How can a small helical protein hold on to a surface where oily side chains lie among amides, acids and exposed backbone? Covering nonpolar groups is generally favorable, but a polar group that loses its water needs a partner in return. This is the problem posed by a site on an mRNA interferase from Oscillospiraceae.

Target sequence: MKHILRGQVYLAILTGTGCEQRGKRPVLIIQNNIGNHFSPTTLVAPITSSKKKRNLPVHVPVESNRHYKDSVILCEQIQVMDKSRLRKKLCTLGDDVMEQVDRAVEVSFDLNGGNTNE

Starting minibinder, 76 residues: MLSPVKILLIILQTLKSQIQNYGINLSPEDAKRLLDYLRKAKEFAGEEINPSEEEIFKKVKKEFEELAKLLEKIIQ

Here is the predicted structure of the unmutated complex.
Amino acid sequence: MKHILRGQVYLAILTGTGCEQRGKRPVLIIQNNIGNHFSPTTLVAPITSSKKKRNLPVHVPVESNRHYKDSVILCEQIQVMDKSRLRKKLCTLGDDVMEQVDRAVEVSFDLNGGNTNE
Amino acid sequence: MLSPVKILLIILQTLKSQIQNYGINLSPEDAKRLLDYLRKAKEFAGEEINPSEEEIFKKVKKEFEELAKLLEKIIQ
């Protein structure tokens, strides 16, 4: 497995309430790469259809590709996830999208508030 | 760019909430490895704190103490 890197998108196995079918859903890796290497867990943001979420500063749009239609990264729904739940790597997002993710995450967690106001 | 201190705070707060609210399935061995990693990450972040991140690091220290107690219960 396990060269998990920040910016990669994986299908992840969902467990728990509301996932009786054990579906795979795309998630974006947002943990830094030292943590991705040494920790048994990583930090992920789910990716979902953009039709359900609108223009929130904590959402980052991603354009369609061969694996999913126009979608949104939900930076307010970040979770820590065991690396064993990550299955197939789907793609790697570019630097422009990851900069938007960084800003959305700072808004979601109210980090360094001055940067989000500018 | 998310700095290492900011990412560490996010992990600490997120993991604490997940353990308290709906559980994350960590074996005792994985909980110990995670705690060891988080402790080292906190110590490393504390060696060169950017002055603009001192408040974030204060939160990191507090959140780490709280999370460590939760992880130690899993490790026992």
């Amino acid at each position: 497995m396990k060269h998990i890197l920040r910016g990669q998108v994986y299908l992840a196995i969902l467990t728990g309430t509301g996932c009786e079918q054990r579906g795979k859903r795309p998630v974006l890796i947002i943990q830094n790469n030292i943590g991705n290497h040494f920790s048994p867990t990583t930090l992920v943001a789910p990716i979902t259809s953009s039709k359900k979420k609108r223009n929130l500063p904590v959402h980052v749009p991603v354009e369609s590709n061969r694996h999913y239609k126009d979608s949104v990264i939900l930076c307010e729904q970040i979770q820590v996830m065991d690396k064993s739940r990550l299955r197939k790597k789907l793609c790697t997002l570019g630097d422009d999208v990851m900069e938007q993710v960084d800003r959305a995450v700072e808004v979601s967690f109210d980090l360094n508030g001055g940067n989000t106001n500018e | 760019m998310l700095s290492p201190v900011k990412i560490l705070l996010i992990i600490l707060q997120t993991l604490k909430s997940q353990i308290q609210n709906y559980g994350i399935n960590l074996s005792p061995e994985d909980a110990k490895r995670l705690l060891d990693y988080l402790r080292k990450a906190k110590e490393f972040a504390g060696e060169e704190i950017n002055p603009s991140e001192e408040e974030i690091f204060k939160k990191v220290k507090k959140e780490f103490e709280e999370l460590a107690k939760l992880l130690e219960k899993i490790i026992q």

All structures and binding effects here are computed rather than measured, and they may be mistaken. Each candidate carries one edit and is compared with the reference, the best design so far, which at first is the starting minibinder.

What happens to binding if Thr14Ala is introduced into the binder's first helix?

Prediction: Binding decreases sharply, and the reference stays. Thr14 rests against the target's Gln79 and Val80, whereas the alanine candidate cannot be placed reliably on the target. Lost packing may be responsible, but there is no trustworthy structure to confirm it.

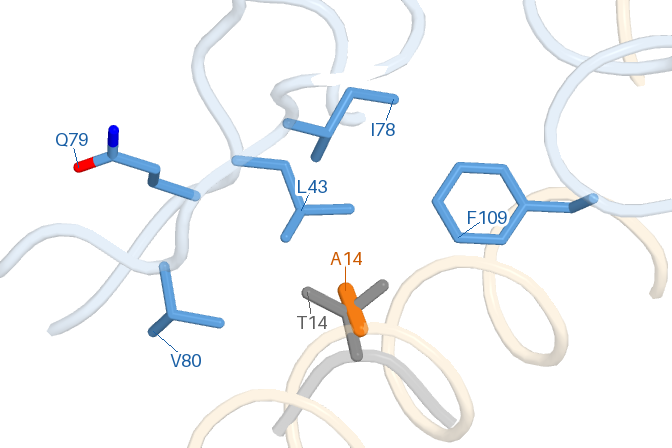
Thr14Ala, with the old side chain gray, the new one orange, and target residues, including Gln79 and Val80, blue. Dashes in these pictures mark polar contacts in a single prediction; some don't hold up in repeat predictions, and the text doesn't count them.

Does Ile11Glu, in the first helix, give the target a stronger partner than the reference?

Prediction: Yes, a stronger partner, and this candidate becomes the reference. Isoleucine lies against the target's Leu43. Glutamate keeps that contact and adds a hydrogen bond to the target's Gln31, which suggests that this spot suits a carbon stem with a polar tip.

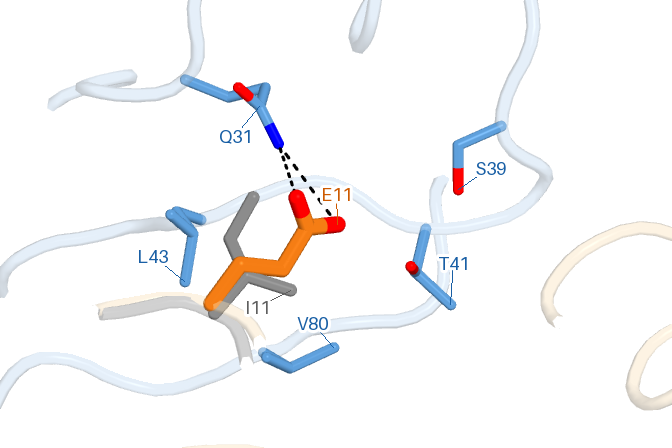
Ile11Glu beside the target's Gln31, Thr41 and Leu43.

How does Glu11Gln, at the same position, affect the binder's recognition of the target?

Prediction: Recognition looks essentially the same, so Glu11 stays. Glutamine also touches the target's Leu43 and hydrogen-bonds to its Gln31. Since a neutral amide does as well as the acid, the earlier gain probably owes more to hydrogen bonding than to charge.

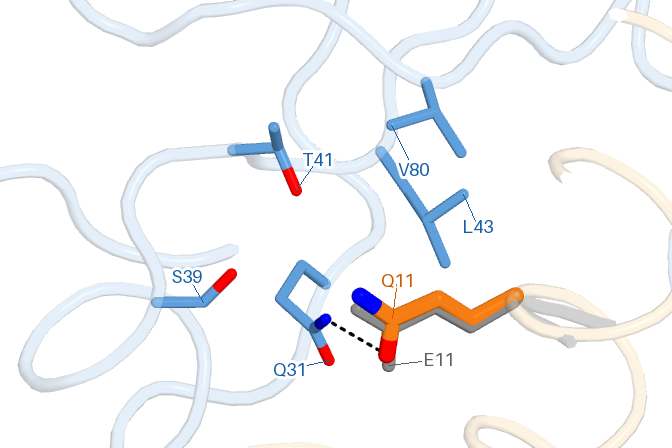
Glu11Gln beside the target's Gln31, Thr41 and Leu43.

Is Leu2Trp, in the binder's opening loop, affinity-enhancing, affinity-reducing or affinity-neutral?

Prediction: Strongly affinity-reducing, and the edit is dropped. Leu2 fits against the target's Asp102, Val105 and Glu106, with a backbone hydrogen bond to Asp102. Tryptophan touches the target's Ile30 and Asp102 but gives up the other interactions, and binder Ile10 loses contact with target Val105. The indole ring may be too bulky to sit where leucine does.

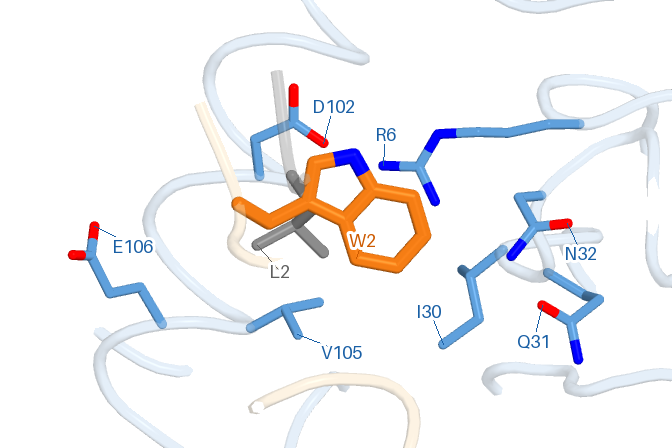
Leu2Trp among the target's Ile30, Asp102, Val105 and Glu106.

Can the candidate with Tyr22Gln, in the loop after the first helix, out-bind the reference?

Prediction: Yes, it can, and it becomes the reference, carrying Glu11 with it. Neither residue makes a lasting contact with the target, and binder Ile10 no longer touches target Val105. The contacts do not explain this gain.

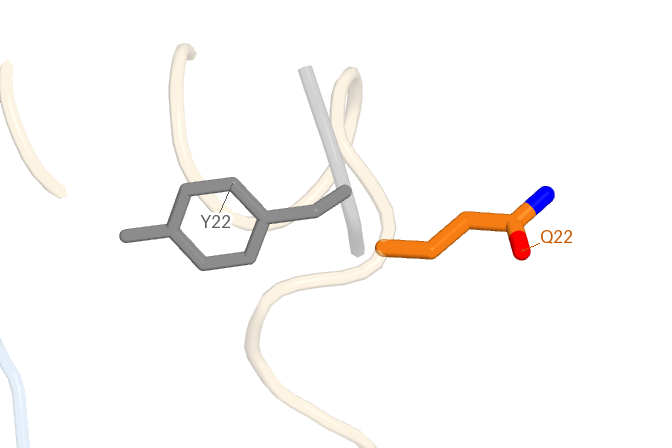
Tyr22Gln, with no target residue near enough to draw.

True or false: with Thr14Ala made in this new reference, the binder no longer binds as well.

Prediction: False; it binds about as well, and Thr14 is retained. Threonine's packing against the target's Gln79 and Val80 dwindles to a graze of Val80. The same edit is very costly in the starting design, so Glu11 and Gln22 together may make the binder more tolerant of it.

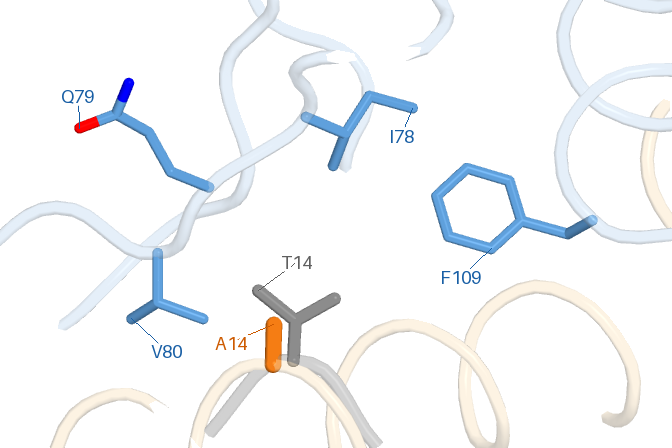
Thr14Ala near the target's Ile78, Gln79 and Val80.

Suppose Ile10Thr is introduced into the first helix. What happens to binding?

Prediction: Binding decreases greatly, so Ile10 stays. Isoleucine nestles against the target's Phe109 and Leu111, while the threonine candidate has no dependable bound arrangement. A shorter side chain bearing a hydroxyl is probably a poor match for this oily patch.

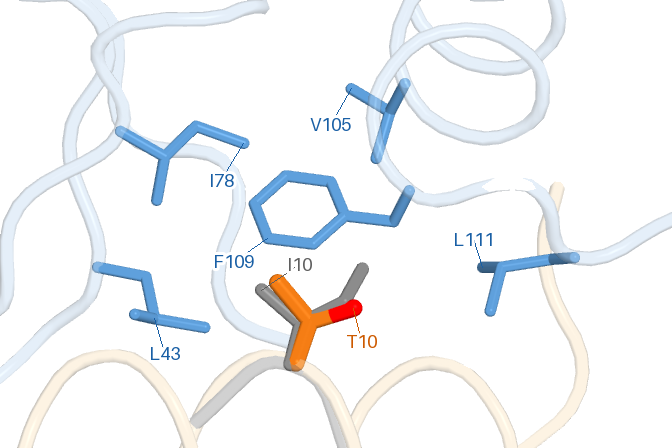
Ile10Thr shown with the target's Val105, Phe109 and Leu111.

Would Tyr37Ala, in the second helix, offer the target a stronger partner than the reference?

Prediction: No, a weaker one, and the reference stands. Tyrosine covers the target's Gly35, Phe38 and Ser39, and alanine reaches only the latter two. A new contact between binder Phe44 and target Ile34 apparently fails to make up for the missing ring.

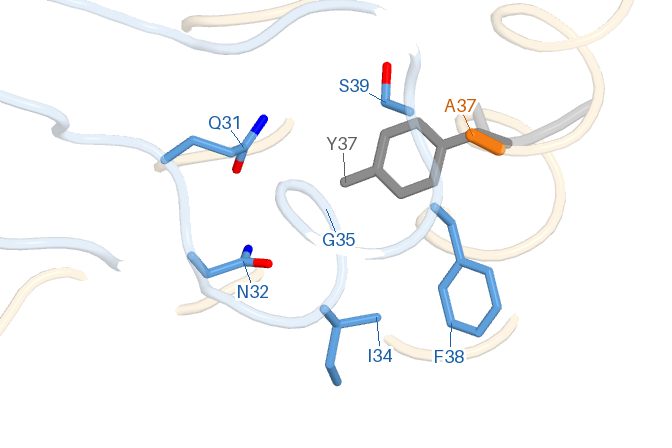
Tyr37Ala near the target's Ile34, Gly35, Phe38 and Ser39.

What effect does Leu2Met, in the opening loop, have on recognition?

Prediction: Recognition is essentially unchanged, and Leu2 remains. Methionine loses contact with the target's Glu106 but still meets Asp102 and Val105, and the backbone hydrogen bond to Asp102 survives. A flexible side chain of about leucine's size seems to fit where tryptophan does not.

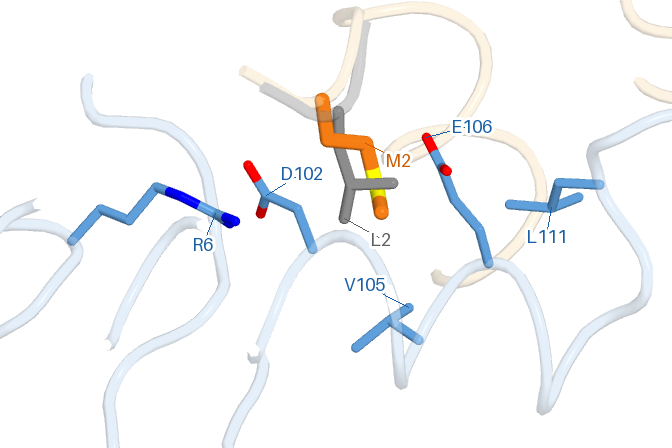
Leu2Met beside the target's Asp102, Val105 and Glu106.

Where does Asp30Met, in the second helix, belong: affinity-enhancing, affinity-reducing or affinity-neutral?

Prediction: Affinity-enhancing, and Met30 joins Glu11 and Gln22 in the reference. Aspartate touches the target's Pro40 but puts a negative charge close to the target's Asp82. Methionine keeps the proline contact without that charge, and binder Ile10 regains target Val105. Relief of repulsion is a likely reason, perhaps helped by a more nonpolar neighbor for the proline ring.

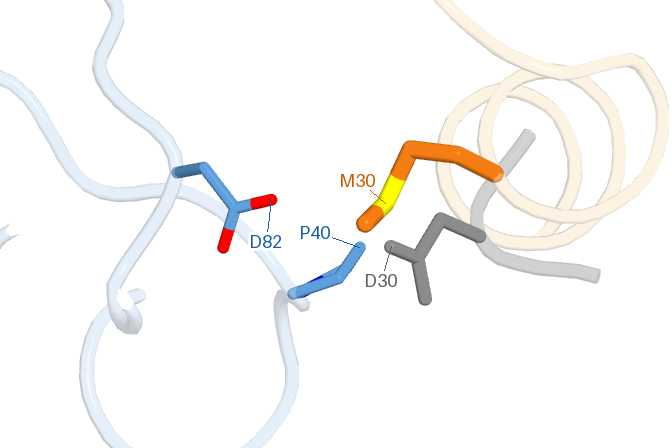
Asp30Met with the target's Pro40 and Asp82.

Can a candidate carrying Gln18Glu, in the first helix, out-bind the reference?

Prediction: No, it falls far short and is set aside. Gln18 lies along the target's Gln79 and Val80 and hydrogen-bonds to the Val80 backbone, whereas glutamate only brushes these residues. Glutamine's amide can donate a hydrogen bond to a backbone carbonyl and a carboxylate cannot, which may explain why a similar shape is not enough.

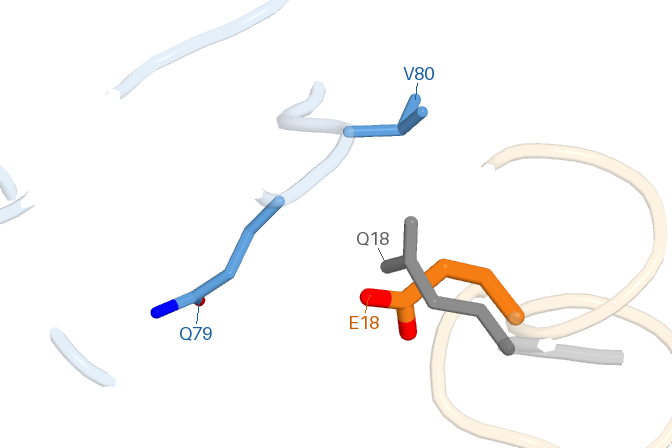
Gln18Glu with the target's Gln79 and Val80.

True or false: with Glu55Gly, in the third helix, the binder holds the target less well than the reference does.

Prediction: False; it binds just about as well, and the edit is not kept. Neither residue has a persistent contact with the target. Binder Ile10 slips away from target Val105 at no evident cost, so that particular contact appears dispensable.

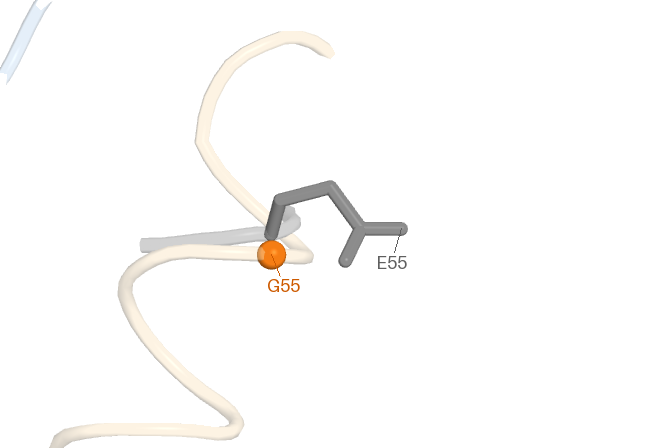
Glu55Gly, with no target residue close enough to show.

What happens to binding if Ile10Thr is introduced now that the reference contains Met30?

Prediction: Binding again decreases sharply, and Ile10 stays. Here isoleucine meets the target's Val105, Phe109 and Leu111, and threonine once more leaves the binder without a reliable placement. The same result in two backgrounds strengthens the inference that this patch needs nonpolar bulk.

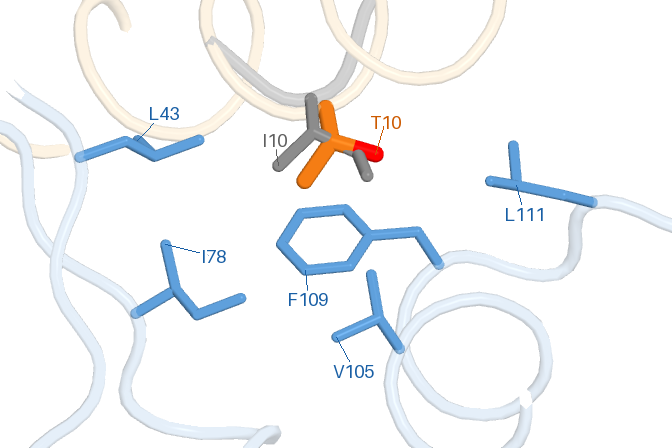
Ile10Thr shown with the target's Leu43, Val105, Phe109 and Leu111.

Does the target gain a stronger partner from Arg33Ala, in the second helix?

Prediction: No, an equivalent one, so Arg33 remains. Arginine leans on the target's Pro40, which alanine scarcely reaches. Neither that contact nor the positive charge seems to contribute much.

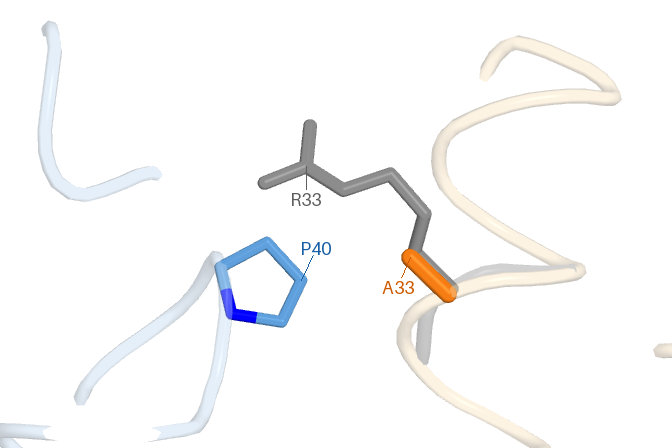
Arg33Ala next to the target's Pro40.

How does Gln18His, in the first helix, bear on recognition of the target?

Prediction: Recognition suffers badly, and Gln18 is retained. Histidine still lies against the target's Gln79 and Val80, and binder Ile10 gains a contact with target Ile78, but the hydrogen bond to the Val80 backbone disappears. Both replacements for Gln18 lose this bond, pointing to it as the feature that matters.

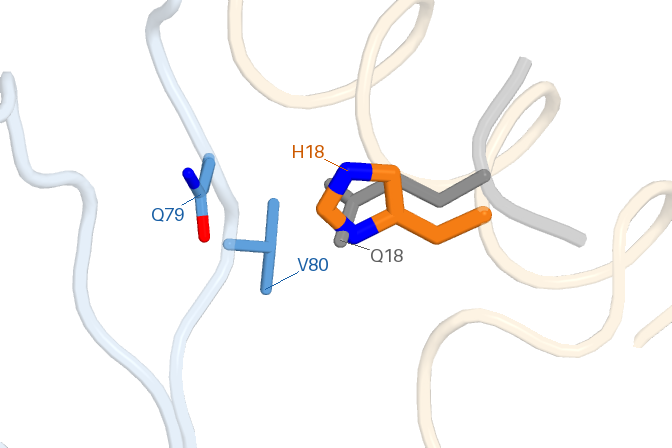
Gln18His with the target's Gln79 and Val80.

Is Pro4Gln, early in the first helix, affinity-enhancing, affinity-reducing or affinity-neutral?

Prediction: Affinity-neutral, and the reference is unchanged. Proline only skims the target's Asn32, and glutamine skims both Asn32 and Ile34. The position seems too peripheral for this exchange to matter.

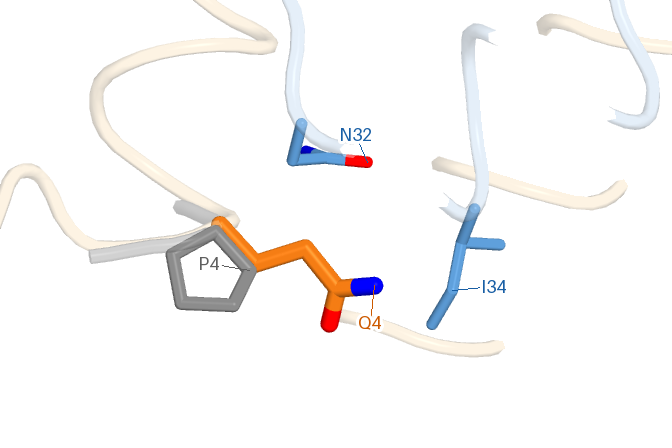
Pro4Gln near the target's Asn32 and Ile34.

Can the candidate with Tyr37Leu, in the second helix, out-bind the reference?

Prediction: No, it falls far short, and Tyr37 stays. Tyrosine spans the target's Gly35, Phe38 and Ser39, while leucine yields no credible bound structure. Leucine costs more than the smaller alanine, although against a different reference, so size alone is an unlikely explanation. A flat ring may suit this surface better than a branched chain.

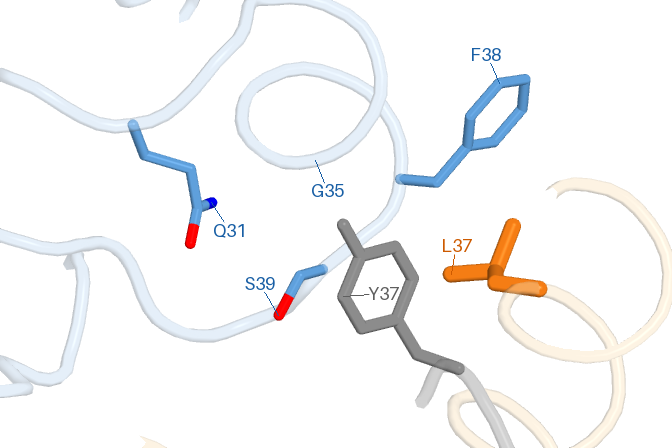
Tyr37Leu shown with the target's Gly35, Phe38 and Ser39.

The best design overall combines Ile11Glu, Tyr22Gln and Asp30Met. It is predicted to bind far better than the starting minibinder, and its interface is modelled with confidence.

Final sequence: MLSPVKILLIELQTLKSQIQNQGINLSPEMAKRLLDYLRKAKEFAGEEINPSEEEIFKKVKKEFEELAKLLEKIIQ

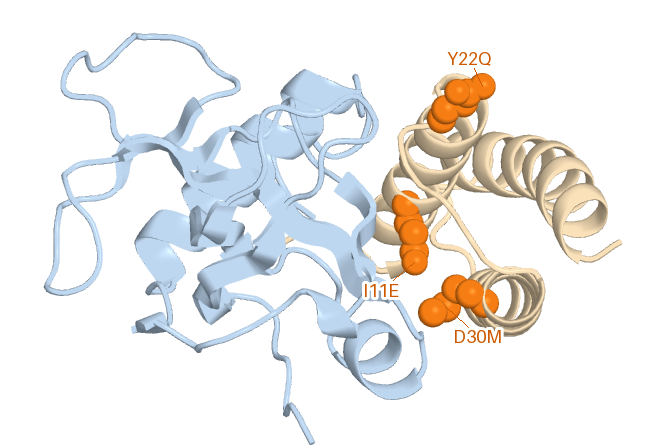
The whole final complex, with the target pale blue, the binder pale orange, and side chains that differ from the start as orange spheres.

For this target, the predictions favor nonpolar packing combined with well-placed hydrogen bonds. On the binder's first helix, that means an oily Ile10 against the target's Phe109 and Leu111, the amide of Gln18 bonded to the target's Val80 backbone, and glutamate or glutamine at position 11 to reach the target's Gln31. On the second helix, they favor aromatic Tyr37 over the target's Gly35, Phe38 and Ser39, and uncharged Met30 beside the target's Pro40. In the binder's loops, leucine or methionine suits position 2, and glutamine is preferred to tyrosine at 22 for reasons the contacts leave open.

Binder positions 4, 33 and 55 tolerate the edits tried, while Thr14 is safer kept, since its importance depends on the background. The predictions argue against tryptophan at binder position 2, a small polar residue at 10, losing the hydrogen bond at 18, a negative charge at 30 near the target's Asp82, and trading the ring at 37 for alanine or leucine.